The surface this binder covers is a patch of mostly nonpolar side chains spread over several strands and loops, with a helix along one side and a couple of arginines among them. It belongs to a DNA-directed RNA polymerase subunit from asterids, and the sequence here may be just one domain of that protein.

Target sequence: MFREMEVRGCVAISTKSLDRNGVVNQSSVVTRLLKELLLLKSTEEHGYFLAVTKLKSIGNGEFEEESRDIRFPVSVVCRTFLPVRGDIMLGVVHKIYRSGVFLRCGPMKFIYLSARKMPNFYHVQWKTQEVFMNDNLSRIENDVVIRFVVFATRWRKKDWNIEREFMILASIEGDGLGPVSLPGSDALDF

The binder is a 63-residue minibinder with three helices, and it starts out as: MTLKESAKRFKEMDKIYEEIVASGDPKELKKKNKKLNKMFDEVMEFNKELKEGKKSNLEEFKA

Predicted starting complex, target first:
């Protein structure tokens, strides 16, 4: 879910980027660190990096002869997005298969809701379109918003088509979970 | 996007999330989800531009 987390690292700054007094610009250091964190995309500990919200400290620089940069130890507070088991979330359906659907929430596109986790919903294929429907007017189809609980999470450093991404297993088993649509005869298609 | 704007925006996102957890009203949930996703998209676009060097946080990140 959303977190504020302290992140420590070292930032290399070119000696050419110092001011005439040899002083580093704090904004340059923070921006460099944030760019590096965004290139990581996510980590298992932090989730997805969204922003640096506070600069805690910049330590004394240490010259690195090989690169001719100065390395600064840096401590910041980051805003991160890390779903954990038990979190209640909203996701939007963006892929449908006979076995289940994939949801999207913010940076996360690999949220899977299995048909086995959709009580009283049945897969229906109509020409080229697929939906899950129940005995009421409720439908699980593309662009539908789903309220779900996180059943399991798995971070993958590198796996097939996934690199530094979270895989989420969703469930709508439970009260108040499932498609968020108006019930009854007044309901409109999305 | 500035540091102050970023911090204020995440406070608003936190409030929206808490309301999503507490609400059972489908109309409210759809509205809150749309708002939250728009805020995510704005943050992600800023971050993409920052990585590409088209934007900078330099002026806004003073102690």
């Amino acid at each position: 879910m959303f977190r504020e987390m302290e992140v420590r690292g070292c930032v290399a700054i070119s000696t050419k980027s110092l001011d005439r007094n040899g002083v580093v610009n704090q904004s340059s250091v923070v921006t460099r660190l944030l760019k590096e964190l965004l290139l990581l995309k996510s980590t298992e500990e932090h989730g997805y990096f969204l922003a640096v919200t506070k600069l805690k400290s910049i330590g004394n620089g240490e010259f690195e002869e090989e690169s001719r940069d100065i390395r600064f130890p840096v401590s910041v507070v980051c805003r991160t997005f890390l779903p954990v088991r038990g979190d209640i979330m909203l996701g939007v359906v963006h892929k449908i298969y006979r076995s289940g659907v994939f949801l999207r929430c913010g940076p996360m596109k690999f949220i899977y809701l299995s048909a086995r986790k959709m009580p009283n919903f049945y897969h229906v294929q109509w020409k080229t379109q697929e939906v899950f429907m129940n005995d009421n007017l409720s439908r699980i189809e593309n662009d539908v918003v789903i309220r779900f609980v996180v059943f399991a999470t798995r971070w993958r450093k590198k796996d097939w088509n996934i690199e530094r991404e979270f895989m989420i297993l969703a469930s709508i088993e439970g009260d108040g979970l499932g498609p968020v649509s108006l019930p009854g005869s007044d309901a409109l298609d999305f | 996007m500035t540091l102050k704007e970023s911090a204020k925006r995440f406070k608003e996102m936190d409030k929206i999330y808490e309301e999503i957890v507490a609400s059972g009203d489908p109309k409210e949930l759809k509205k809150k989800n749309k708002k939250l996703n728009k805020m995510f998209d704005e943050v992600m676009e800023f971050n993409k531009e920052l990585k590409e060097g088209k934007k900078s946080n330099l002026e806004e990140f003073k102690a």

Every structure and every verdict on binding below comes from prediction, not from measurement. Each candidate is built on the best design so far, which at first is the starting design.

Problem: Relative to the starting design, is N33Y/L36M predicted to bind the target more tightly or more loosely?

Solution: Neither; predicted affinity is about the same. Both positions are on the binder's second helix. Y33 keeps the asparagine's contacts with target L90 and V145 and adds G91 and V92, while M36 stays against target F2 and also reaches M1. Elsewhere, binder M44 loses touch with target P107. Reaching more of the surface brings no net gain here, and the pair is not kept.

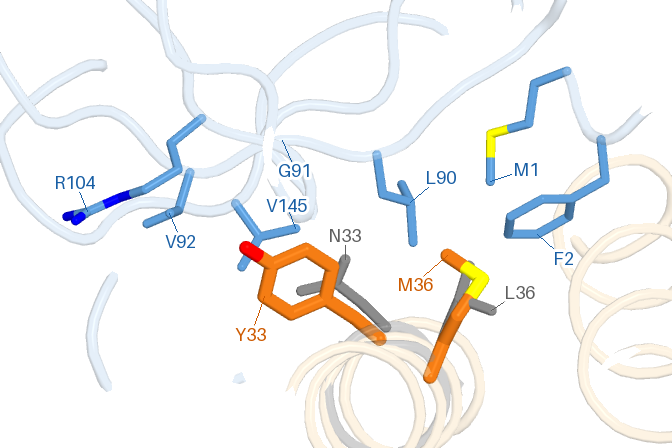
N33Y/L36M, with old side chains in gray, new ones in orange, and target residues including M1, F2, L90, V92 and V145 in blue. In every panel, a dashed line is a polar contact in that particular model; a bond that most other predictions lack is treated as absent in the text.

Problem: Is L3H expected to enhance or reduce affinity?

Solution: It is expected to reduce it. L3, early in the binder's first helix, has no consistent contact with the target, yet with histidine there the binder can no longer be placed with confidence. The contacts don't explain the loss. Leucine stays.

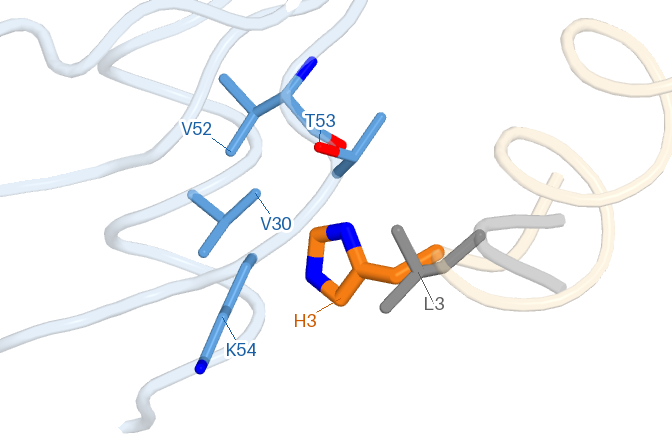
L3H beside target V30, V52, T53 and K54.

Problem: True or false: N47M would boost the binder's predicted affinity.

Solution: False; predicted affinity goes down. N47, on the binder's second helix, rests against target L38 and hydrogen-bonds to the backbone of target L50. Methionine offers a nonpolar surface but has no amide to make that bond, which may be why the candidate finds no reliable binding position. The mutation is dropped.

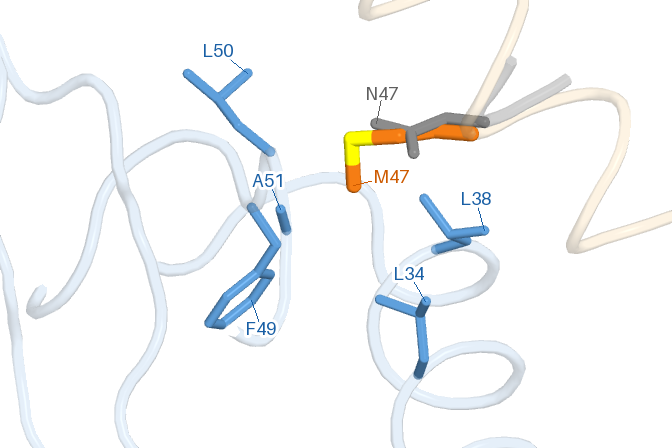
N47M among target L34, L38, F49, L50 and A51.

Problem: Does F10D help or hurt predicted binding?

Solution: It hurts. F10, on the binder's first helix, lies against target L50, A51 and R79. An aspartate might look like a partner for that arginine, but the modelled complex becomes uncertain. A likely reason is the cost of stripping water from a charge next to leucine and alanine. The starting design stands.

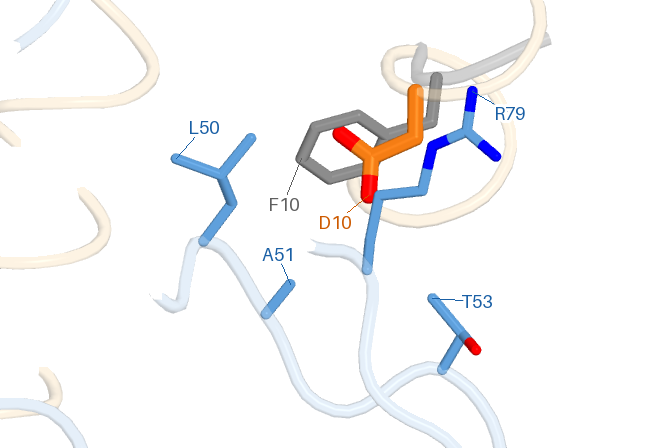
F10D laid onto the earlier design's pose, with target L50, A51, T53 and R79.

Problem: Compared with the best design so far, is L29F modelled as a tighter or a looser binder?

Solution: Looser. L29, on the binder's second helix, touches V180 in a target loop, and the phenylalanine version has no dependable fit. Both side chains are hydrophobic, so the trouble is plausibly the size or shape of the ring. Leucine is retained.

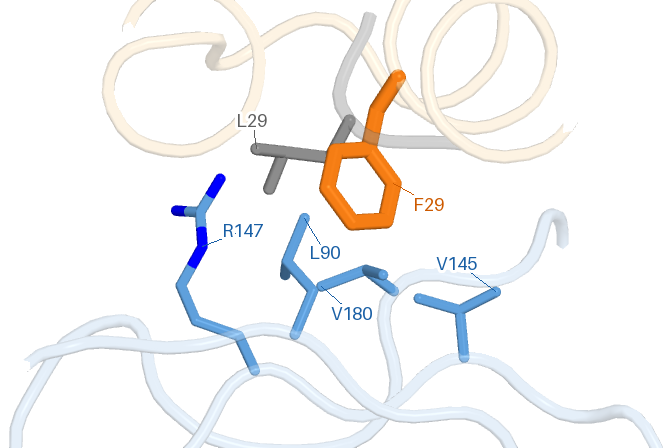
L29F with target L90, V145, R147 and V180.

Problem: Should we expect F61M to be affinity-enhancing or affinity-reducing?

Solution: Reducing, by the prediction. F61, on the binder's third helix, leans on V30 in the target's helix. With methionine, it is unclear where the binder sits. A flexible chain may be a poor substitute for the ring here, though the contacts cannot settle that. The mutation is set aside.

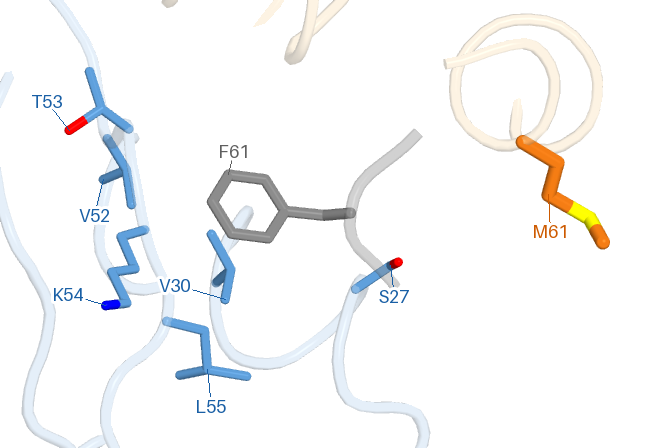
F61M overlaid on the earlier design's pose, near target S27, V30, V52, T53, K54 and L55.

Problem: True or false: L3A would raise computed affinity for the target.

Solution: False; computed affinity falls. Alanine, like histidine, leaves the docking uncertain, although binder L3 has no steady partner on the target. Perhaps the leucine supports the binder's own fold, but that is a guess. It stays in place.

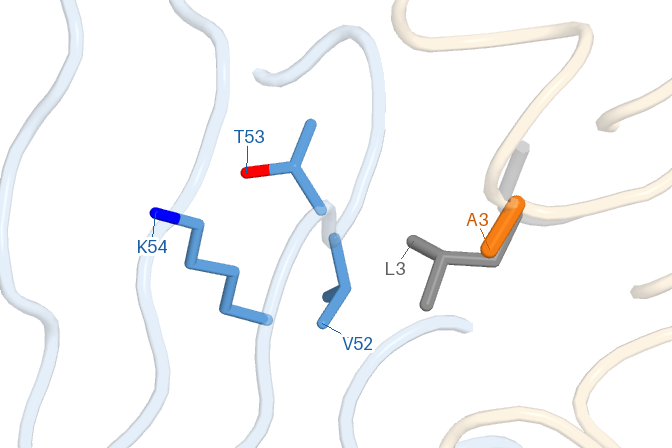
L3A next to target V52, T53 and K54.

Problem: Is D41I predicted to help or hurt?

Solution: It hurts. D41, on the binder's second helix, makes no lasting contact with the target, and the isoleucine candidate cannot be placed reliably. Losing a charge could disturb the binder's own surface interactions, but the contacts offer no explanation. Aspartate is kept.

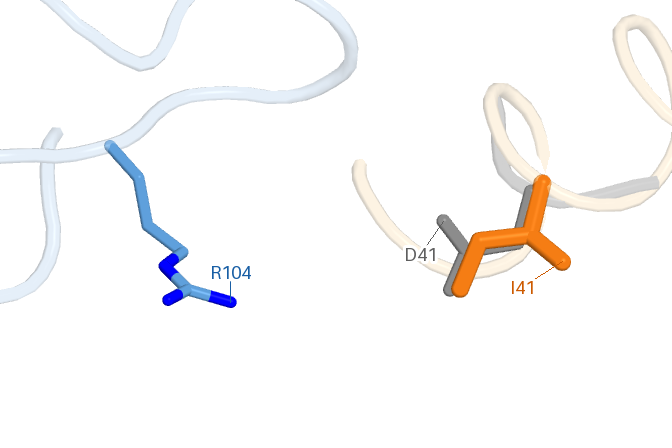
D41I with target R104.

Problem: Against the best design so far, does N47D give tighter or looser predicted binding?

Solution: Looser. Aspartate is nearly the same shape as the binder's asparagine, so it ought to fit beside target L38, yet no convincing complex emerges. It adds a charge and lacks the amide's hydrogen-bond donor, which suggests that the bond to the backbone of target L50 needs more than just a polar group. N47 remains.

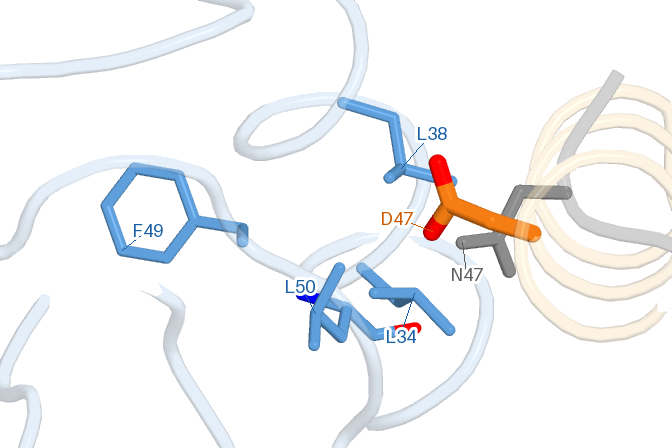
N47D laid onto the earlier design's pose, with target L34, L38, F49 and L50.

Problem: Is L50Q/E59Q expected to enhance affinity or reduce it?

Solution: It is expected to reduce it. The binder's own L50, on its second helix, sits against target L34 and K35, while E59 on its third helix only grazes target S27. With two glutamines, the binding mode is in doubt. Making the leucine contact polar seems the likelier cause, but neither mutation is tested alone. Both are discarded.

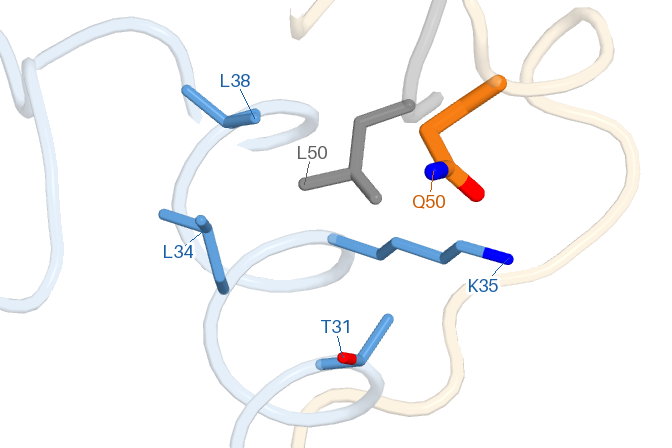
L50Q overlaid on the earlier design's pose, with target T31, L34, K35 and L38.

Problem: True or false: F10V/F61L would improve predicted affinity.

Solution: True; predicted affinity goes up by a large margin. Binder V10 touches the same target residues as the phenylalanine, L50, A51 and R79, with a much smaller side chain. Binder L61 gives up the contact with target V30 and has no steady replacement in this candidate. New contacts appear elsewhere: binder K11 meets target T53, binder D14 meets target F2, and binder K30 meets target V180.

One reading is that trimming bulk while staying nonpolar lets the helices settle more closely onto the target. Because the mutations arrive together, neither can claim the credit. F10V/F61L becomes the best design so far.

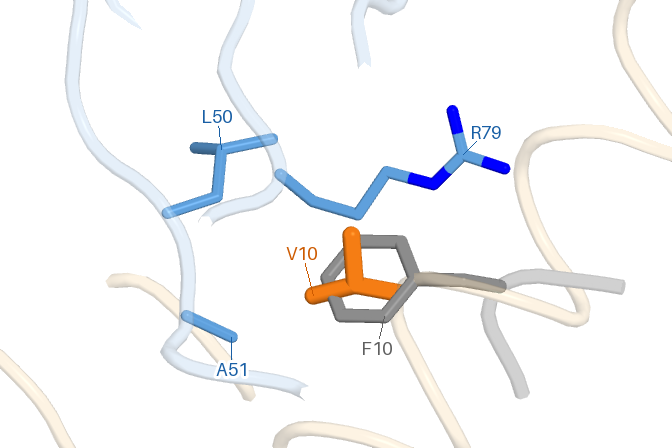
F10V with target L50, A51 and R79.

Problem: On this new background, does N47I help or hurt modelled binding?

Solution: It hurts badly. Binder N47 still touches target L38 and bonds to the backbone of target L50. Isoleucine's branched hydrocarbon cannot supply that bond, a probable reason the candidate has no well-defined place on the target. It is not carried forward.

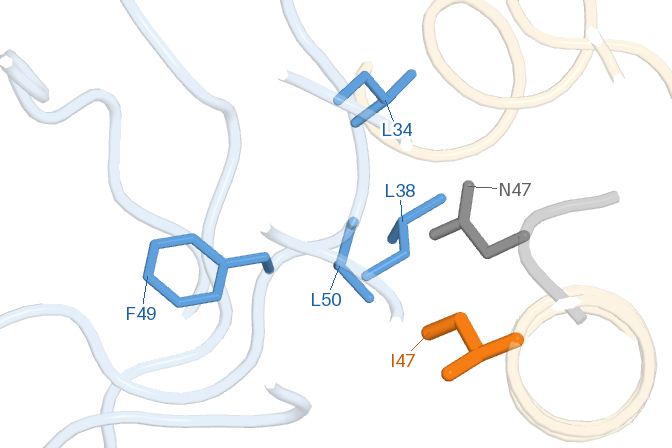
N47I among target L34, L38, F49 and L50.

Problem: Relative to the best design so far, is Y17L predicted to be a tighter or a looser binder?

Solution: Looser. Y17, on the binder's first helix, lies against target M1 and F2 and hydrogen-bonds to the backbone of target I88. Leucine preserves the packing but loses the bond. Binder D14 also slips away from target F2, while binder M44 picks up target G106. The missing hydrogen bond is the simplest explanation, and the mutation is rejected.

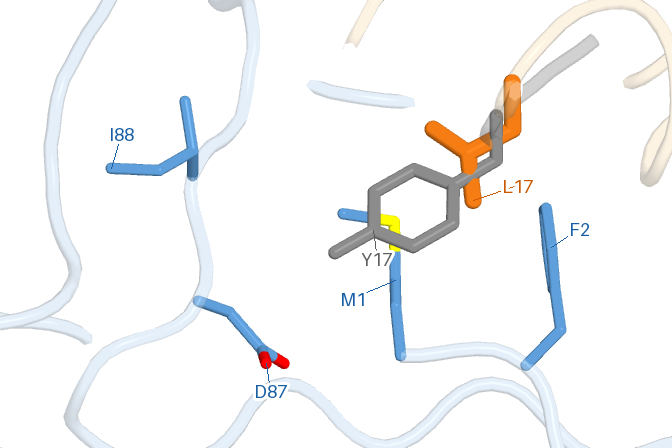
Y17L beside target M1, F2, D87 and I88.

Problem: Is N47L expected to be affinity-enhancing or affinity-reducing?

Solution: It is expected to be strongly reducing. Leucine is close to asparagine in size and could in principle pack against target L38, but the binder again lacks a trustworthy position. Methionine, aspartate, isoleucine and leucine all lack a side-chain hydrogen-bond donor, which points to the bond with the backbone of target L50 as the feature that matters. Asparagine stays.

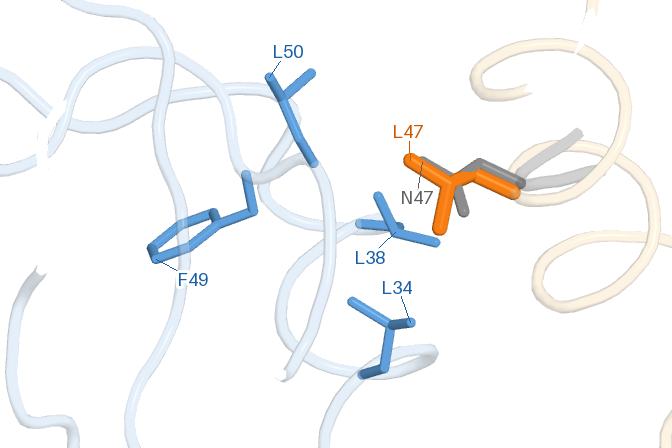
N47L laid onto the earlier design's pose, with target L34, L38, F49 and L50.

Problem: True or false: K11D would boost modelled affinity.

Solution: True; modelled affinity rises. K11, on the binder's first helix, rests against target T53. Aspartate trades that contact for a salt bridge with target R79, which already pairs with binder D14. Swapping a positive charge for a negative one near the arginine plausibly accounts for the gain, even though binder V10 loses contact with target A51. Placement seems to matter, since aspartate is unfavorable one position earlier, where it would face nonpolar residues too. K11D joins F10V/F61L in the best design so far.

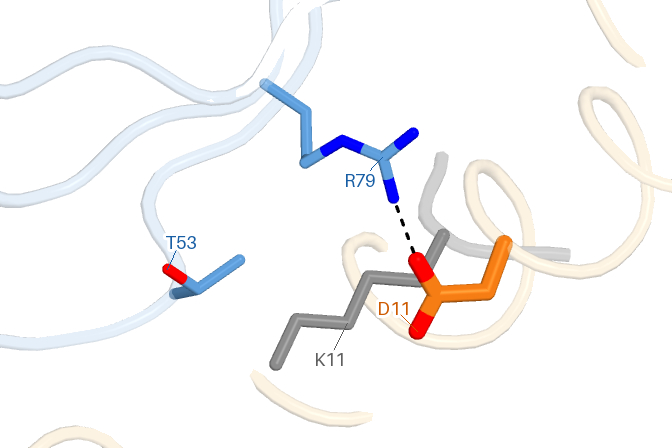
K11D with target T53 and R79.

Problem: Does Y17H help or hurt predicted binding?

Solution: It helps. Binder H17 keeps the tyrosine's contacts with target M1 and F2, along with the hydrogen bond to the backbone of target I88 that leucine cannot make. Since the partners are unchanged, the contacts alone don't explain the gain. The smaller ring may make the same bond with a more comfortable geometry. Y17H is carried forward.

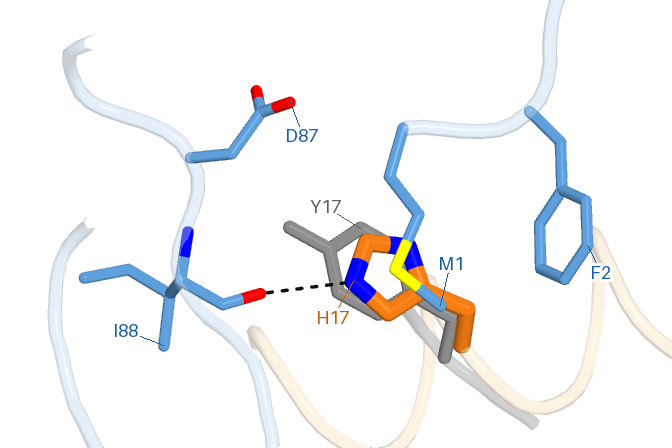
Y17H beside target M1, F2, D87 and I88.

The best design overall is F10V/K11D/Y17H/F61L. It ranks far above the start in predicted binding, and its interface is modelled with confidence.

Final sequence: MTLKESAKRVDEMDKIHEEIVASGDPKELKKKNKKLNKMFDEVMEFNKELKEGKKSNLEELKA

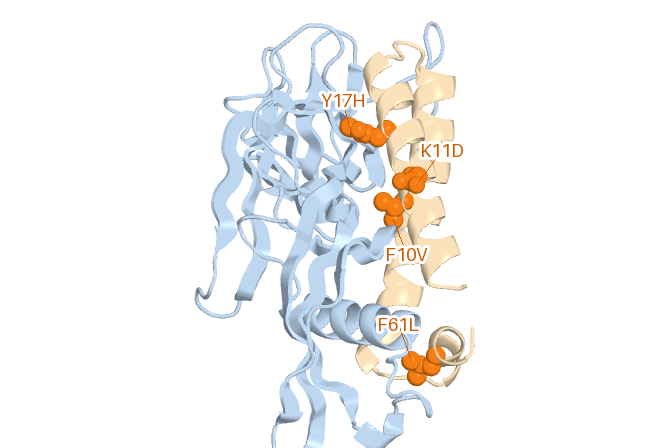
The whole final complex, with the target in pale blue, the binder in pale orange, and the F10V/K11D/Y17H/F61L side chains as orange spheres.

So what does this target want from a binder? The predictions favor hydrogen bonds to its backbone, set within nonpolar packing. At binder position 47, asparagine bonds to target L50 and beats every replacement tried. At position 17, a ring that can both lie against target M1 and F2 and bond to I88 does well, with histidine ahead of tyrosine. The predictions also favor acidic side chains facing target R79, supplied by binder D11 and D14, although only position 11 is varied here.

For the nonpolar contacts, moderate size is favored: leucine at binder position 29 against target V180, and valine at 10 together with leucine at 61. Binder L50 against the target's helix looks worth keeping, as does binder L3, which touches target T31 in the final model. Binder F40 spans target F2, L50, F81, G106 and P107, and the backbone of binder V21 and S23 bonds to target R147, but no mutation tests their importance.

The predictions argue against replacing the hydrogen-bonding side chains at binder positions 17 and 47 with nonpolar ones, putting aspartate at 10 or 47, enlarging 29 to phenylalanine, or using isoleucine at 41 or methionine at 61.